Mutations in a minibinder against a Rhodococcus protein

The starting design is a 69-residue minibinder that lays two helices against a Rhodococcus nitrile hydratase alpha/thiocyanate hydrolase gamma domain-containing protein. All structures are modelled, and each outcome rests on a computed assessment of the interface, not a measurement.

Target sequence, possibly one domain of the protein: MSIRDEFAQEFKKHAMRSWDSRKPAEEQTVCQCGWVGGDLLGHQLNEVSKRFGIVELPEPEKDKWGNPDFSNEHIRLTVYSYSRTQLEVPEYFGVNDGVNSFQLRDLAARCLAAANRAEAQS

Starting design: SPSKAEKAKLRQQLQELAQQIFKLAADGKAKQKEYAKKGDPDALLALNINGQARHESLFFQILDVADQL

Predicted starting complex, target first:
């Protein structure tokens, strides 16, 4: 089965099964997968993106030397010239509260963006 | 097979298409909240149907670009 067929199958899995205008907005839509809610578009995008690893890539900030900086409050991730990318993940990250799926996706997106920037500069 | 420069262009196109998908979803979420507050279920239905059609078109455009890599 081609990647195109896999995409089409996943997209159909999260299409609208039914709709009931008489329910509260957050209950009006039933997805083919069994999800119930109001924002089917967001639900579908989320599920397809998770299935195929699609992430929104952040725009970097610049450090005081002009280097692309993808750091957040937890990690340092800065792209320097000539394949020197600094990645620091502190020991505390994830220890007390764990790393939730949003934090994981944010980290993945930052790493991908940094990798693309490093490739473009090499 | 594409050159390094052609691959860079194709990857930029993929990024731009993905940004459009995420923008569409963000705009749709804002409209979903607006129409839900107004109690306008026909607008909510139209938003979901039209949004899914636009997303599906953009995803297949992504696949078309990816096939060239």
């Amino acid at each position: 089965m081609s990647i195109r067929d896999e995409f089409a199958q996943e997209f159909k899995k999260h299409a609208m099964r039914s709709w009931d205008s008489r329910k509260p907005a957050e209950e009006q839509t039933v997805c083919q997968c069994g999800w119930v809610g109001g924002d089917l578009l967001g639900h579908q995008l989320n599920e397809v993106s998770k299935r195929f690893g699609i992430v929104e890539l952040p725009e970097p900030e610049k450090d005081k030397w002009g280097n692309p900086d993808f750091s957040n409050e937890h990690i340092r991730l800065t792209v320097y010239s000539y394949s020197r990318t600094q990645l620091e993940v502190p020991e505390y990250f994830g220890v007390n509260d764990g790393v939730n799926s949003f934090q994981l996706r944010d980290l993945a997106a930052r790493c991908l963006a940094a990798a693309n920037r490093a490739e473009a500069q090499s | 097979s594409p050159s390094k420069a052609e691959k860079a262009k194709l990857r930029q196109q993929l990024q731009e298409l993905a940004q459009q998908i995420f923008k569409l979803a963000a705009d749709g979420k804002a409209k979903q909240k607006e129409y839900a507050k107004k109690g306008d279920p026909d607008a909510l239905l139209a938003l979901n149907i039209n949004g899914q059609a636009r997303h599906e078109s953009l995803f297949f455009q992504i696949l078309d670009v990816a096939d060239q890599l």

Helix 2 makes most of the contacts, running from target Trp19 across a hydrophobic patch (target Phe7, Phe11, Leu45, Val48 and Ile54) to target Arg4. Helix 1 lies alongside. Residues belong to the binder unless marked as the target's. Each variant is built on and compared with the template, the best design so far.

The first variant is Phe22Asn/Asn48Thr/Gly51Ile/His55Ile. Phe22 rests on target Leu45 and Ile54 to Glu56, Asn48 hydrogen-bonds to the backbone of target Gly38 and Leu40, Gly51 grazes target Leu41, and His55 meets target Phe11, Leu41 and Leu45. The variant ranks lower. It has no reliable pose, so lost packing at 22 and crowding at 51 are only possibilities.

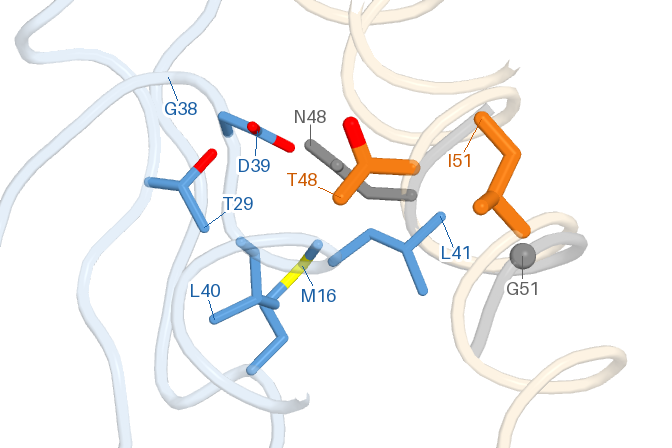
Asn48Thr and Gly51Ile overlaid on the earlier pose near target Gly38, Leu40 and Leu41, with old side chains gray, new ones orange and target residues blue. Only one of the repeated predictions is pictured each time, with dashes for its possible hydrogen bonds; the discussion ignores those that don't recur across predictions.

Ala25Gly/Ala36Tyr/Leu45Phe/Gly51Asn changes Leu45, which lies on target Met16 and Trp19, and three small residues that brush target Leu45, Ala25 and Leu41, respectively. It underperforms in silico. Its placement is uncertain; glycine may loosen helix 1, or the larger side chains may not fit.

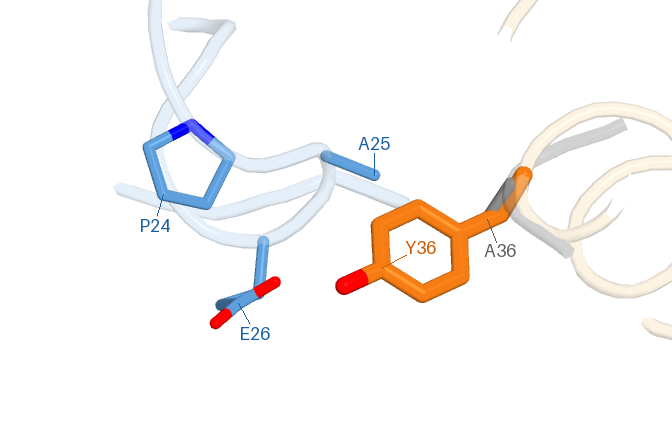
Ala36Tyr overlaid on the earlier pose beside target Pro24, Ala25 and Glu26.

In Arg11Leu/Pro41Met/Leu44Phe/Gln52Glu, the original Arg11 pairs with target Glu119, Pro41 sits on target Trp19 and Ser21, Leu44 skims target Ala25 and Gln28, and Gln52 hydrogen-bonds to target His14 and Gln44. The ranking holds about level. The salt bridge goes, while Phe44 reaches target Trp19 and Glu52 bonds to the backbone of target Met16, so gains may offset losses.

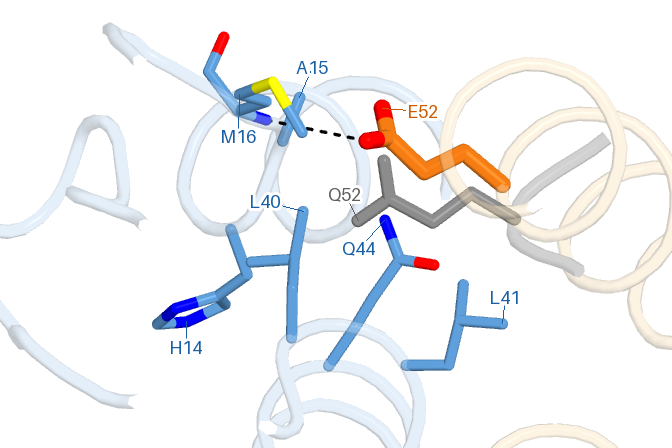
Gln52Glu with target His14, Ala15, Met16 and Gln44.

Phe22His/Glu56Asp alters the ring on target Leu45 and Ile54 and a glutamate lying against target Phe11. This variant is predicted to bind far worse. No dependable pose emerges, but a more polar ring and a shorter acid plausibly cover these hydrophobic residues less well.

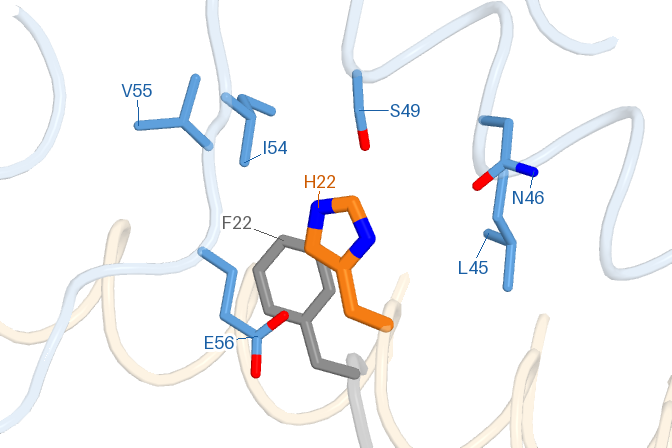
Phe22His near target Leu45, Ile54, Val55 and Glu56.

Gln32Glu/Gln52Ile replaces one glutamine on target Gly38 and Asp39 and another bonded to target His14 and Gln44. It ranks lower, with the pose unresolved. Glu32 could be repelled by target Asp39, and isoleucine cannot make the side-chain hydrogen bonds at 52.

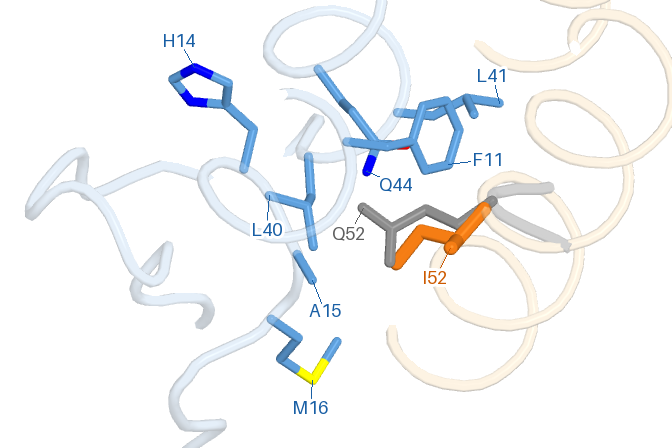
Gln52Ile overlaid on the earlier pose among target His14, Leu40 and Gln44.

Ala18Ile/Phe60Glu changes an alanine with no lasting contact and a phenylalanine resting on target Ala8. It outperforms the template in silico by a wide margin and takes its place. Ile18 reaches target Ile54, and Glu60 joins Asp64 and Asp67 in pairing with target Arg4. Added hydrophobic cover and charge pairing could both help, though their shares are unknown.

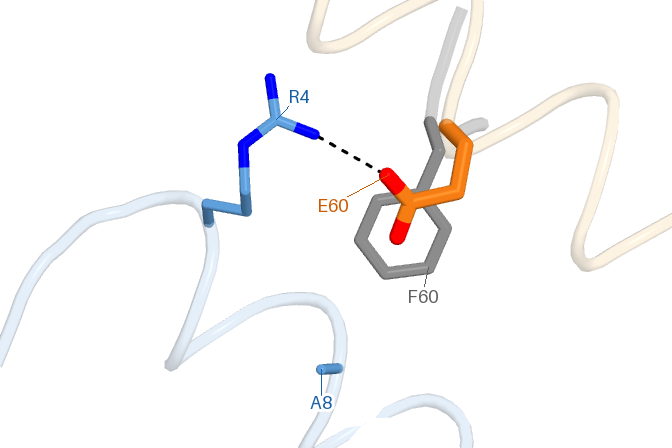
Phe60Glu with target Arg4 and Ala8.

Ala25Ser/Asp67Ser acts on a contact with target Leu45 and a salt bridge to target Arg4. Predicted binding is essentially unchanged. Ser25 keeps its contact, while Ser67 hardly reaches the arginine, suggesting that the two remaining acids suffice.

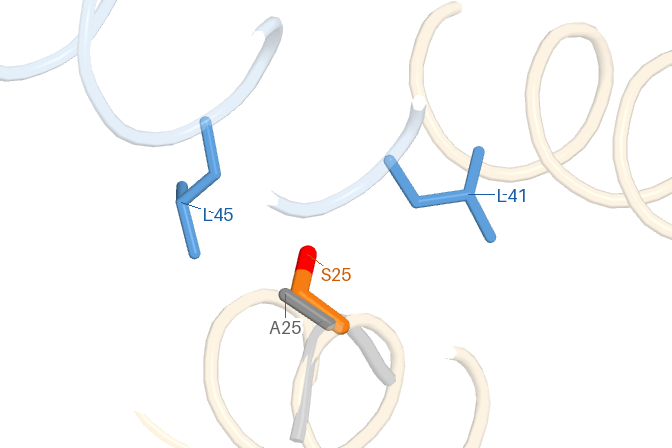
Ala25Ser beside target Leu41 and Leu45.

In Leu47Phe/Asn48Tyr, the leucine only grazes target Leu41, and the asparagine touches target Met16 and Leu40 and bonds to target Thr29. The variant ranks about the same. Phe47 settles on target Leu41 and Tyr48 extends to target Trp19, but Gln52 loses its bond to target Gln44, perhaps cancelling the gain.

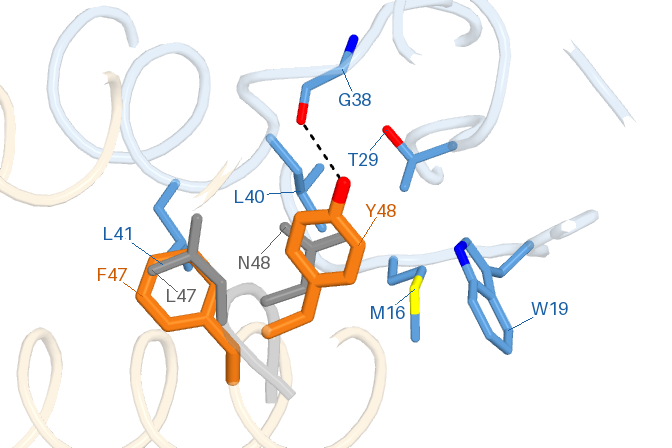
Leu47Phe and Asn48Tyr among target Met16, Trp19, Thr29, Leu40 and Leu41.

Gln32Phe alone replaces a side chain lying on target Gly38. It performs on a par with the template in silico. The ring also covers target Ala25, Glu26 and Asp39, a largely polar surface that may offer little reward for burial.

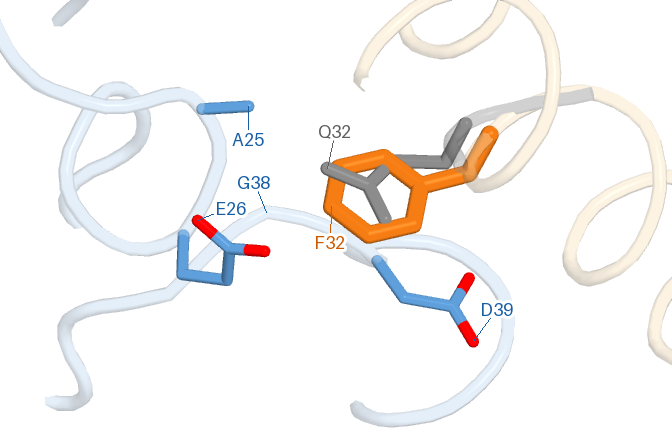
Gln32Phe with target Ala25, Glu26, Gly38 and Asp39.

Pro41Asn changes a proline that now touches target Ser21. The variant is predicted to bind better and becomes the template. Asn41 contacts target Trp19 and Ser21 and hydrogen-bonds to target Gln28. That bond is a likely reason, since neither proline nor the earlier methionine makes it.

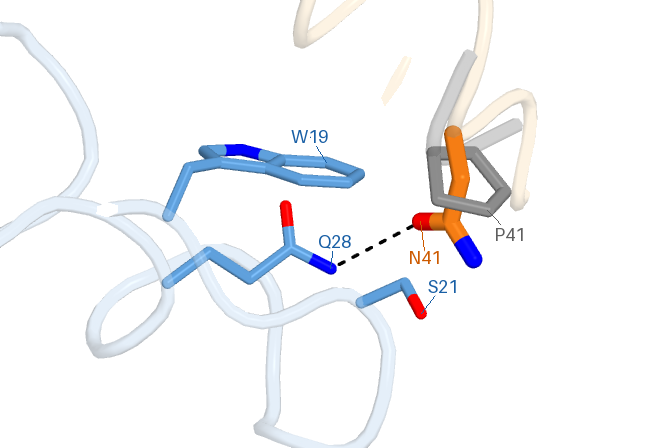
Pro41Asn with target Trp19, Ser21 and Gln28.

Gln32Phe returns on this template, where the glutamine touches target Gly38 and bonds to target Glu26. Again the ranking barely moves. Packing on target Ala25 and Glu26 seems an even trade for the hydrogen bond.

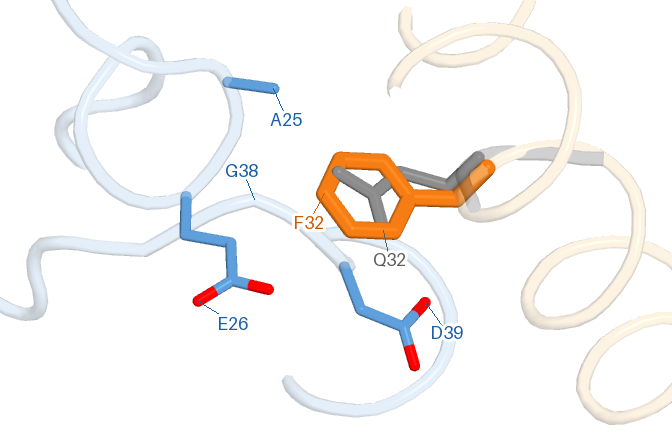
Gln32Phe against target Ala25, Glu26, Gly38 and Asp39.

Glu60Asp/Leu63Trp modifies an acid paired with target Arg4 and a leucine on target Arg4 and Phe7. The prediction is much the same. Asp60 keeps the salt bridge, so either acid appears to serve, and Trp63 adds target Ile3 without evident benefit.

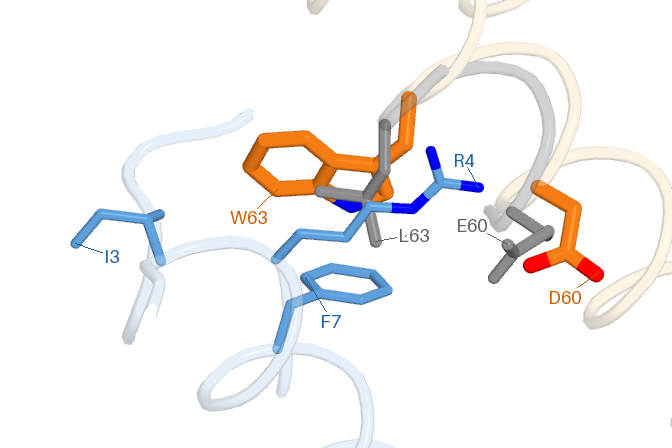
Glu60Asp and Leu63Trp with target Ile3, Arg4 and Phe7.

In Lys29Arg/His55Trp, the lysine lies on target Asp39, and the histidine touches target Phe11 and Leu41 and bonds to target Gln44. The variant ranks level with the template. Arg29 keeps the contact, while Trp55 reaches target Val48 but gives up the hydrogen bond, possibly another even exchange.

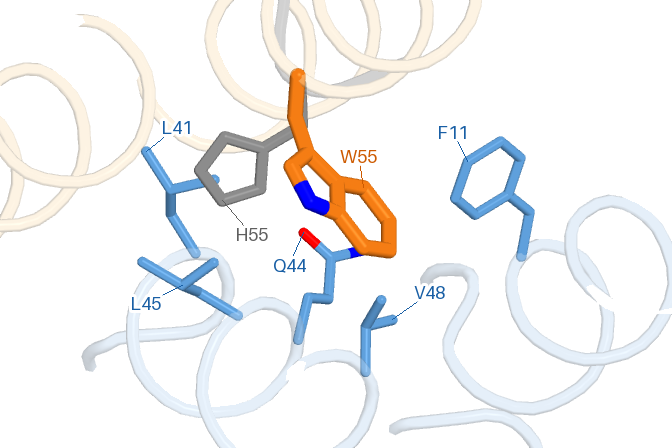
His55Trp among target Phe11, Leu41, Gln44 and Val48.

Gln19Glu/Phe22Asp changes a glutamine just within reach of target Glu56 and Glu59, and the ring on target Leu45 and Glu56. It underperforms in silico. Both new acids sit near target Glu56, Glu19 also approaches target Glu59, and position 22 no longer covers target Leu45. Repulsion and lost packing are the probable causes.

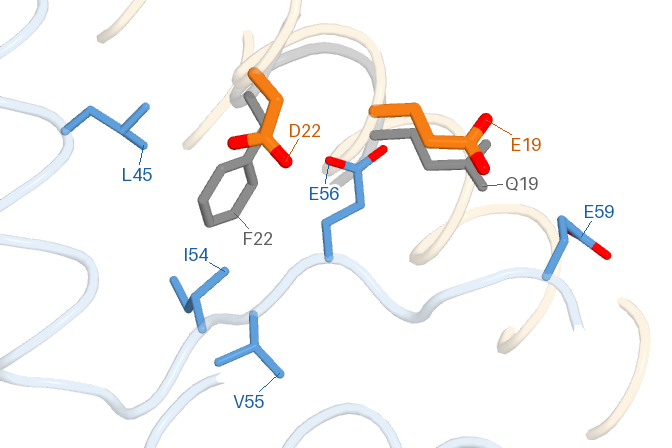
Gln19Glu and Phe22Asp near target Leu45, Glu56 and Glu59.

Asn48Ala trims the side chain that touches target Met16 and Leu40 and bonds to target Thr29. Predicted binding stays about the same. Alanine retains only faint contact, which suggests that the asparagine contributes little here.

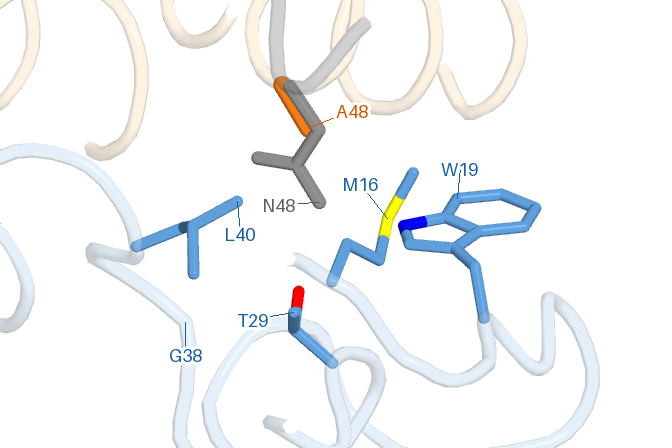
Asn48Ala near target Met16, Thr29 and Leu40.

His55Lys/Ile62Tyr replaces the histidine on target Phe11, Leu41 and Gln44 and an isoleucine with no consistent contact. It ranks higher and is the new template. Lys55 lies along target Phe11, Leu41 and Leu45, presumably using its hydrocarbon stem, and Tyr62 reaches target Ile54. Either may improve cover of the patch, and helix 1 also gains contacts with target Asn116 and Ser122.

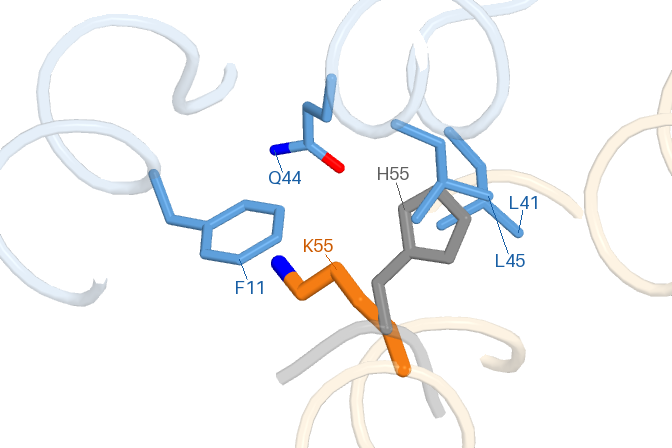
His55Lys with target Phe11, Leu41, Gln44 and Leu45.

In Lys9Glu/Phe22Met/Gln32Phe/Leu45Lys, Lys9 has no regular partner, Phe22 covers target Ile54 to Glu56, Gln32 meets target Gly38 and Asp39, and Leu45 lies on target Met16 and Trp19. The variant is predicted to bind better and is carried forward. Phe32 adds target Ala25 and Glu26, Met22 touches only lightly, and Glu9 and Lys45 make no persistent contact. Since Gln32Phe alone was twice neutral, the contacts do not explain the gain.

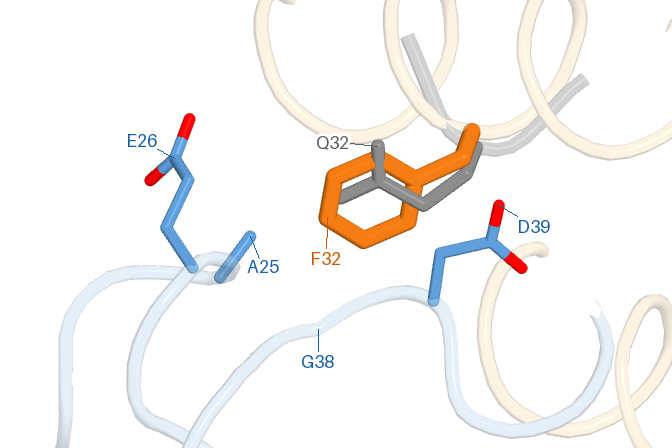
Gln32Phe beside target Ala25, Glu26, Gly38 and Asp39.

Arg11Tyr replaces an arginine that rests on target Asn116 and pairs with target Glu119. It ranks lower. Tyr11 touches both and hydrogen-bonds to the glutamate, but lacks the charge. The salt bridge probably matters on this template, although its loss was tolerated earlier when Arg11Leu came with other mutations.

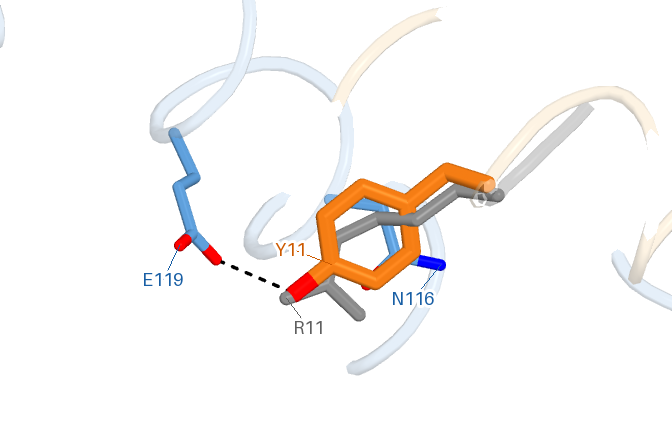
Arg11Tyr with target Asn116 and Glu119.

The best design carries Lys9Glu/Ala18Ile/Phe22Met/Gln32Phe/Pro41Asn/Leu45Lys/His55Lys/Phe60Glu/Ile62Tyr. It ranks far higher than the start, and its interface is modelled with confidence.

Final design: SPSKAEKAELRQQLQELIQQIMKLAADGKAKFKEYAKKGDNDALKALNINGQARKESLFEQYLDVADQL

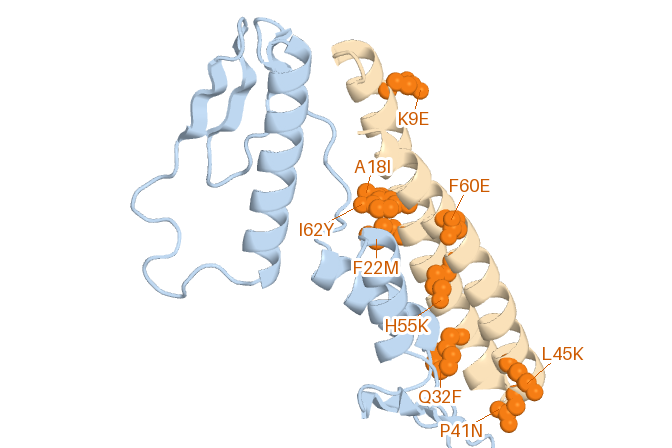
The final complex, with the target pale blue, the binder pale orange and side chains that differ from the start as orange spheres.

Against this target, the predictions favor hydrocarbon over the patch of target Phe7, Phe11, Leu41, Leu45, Val48 and Ile54. Ile18, Leu24, Tyr62, Leu63 and the stem of Lys55 supply it, together with Phe59, which is central but untested. Around the patch they favor matched polar groups: acids at 60 and 64 for target Arg4, with 67 apparently optional, arginine at 11 for target Glu119, and asparagine at 41 for target Gln28. Position 52 keeps a hydrogen-bonding side chain in every variant that holds or gains rank.

The predictions argue against acids facing target Glu56 and Glu59 and against polar residues at 22, where phenylalanine or methionine serves. Enlarging Gly51 also looks risky, although all these changes came with other mutations. Extra aromatic bulk at 32, 47, 48, 55 or 63 adds contacts without any clear predicted benefit of its own.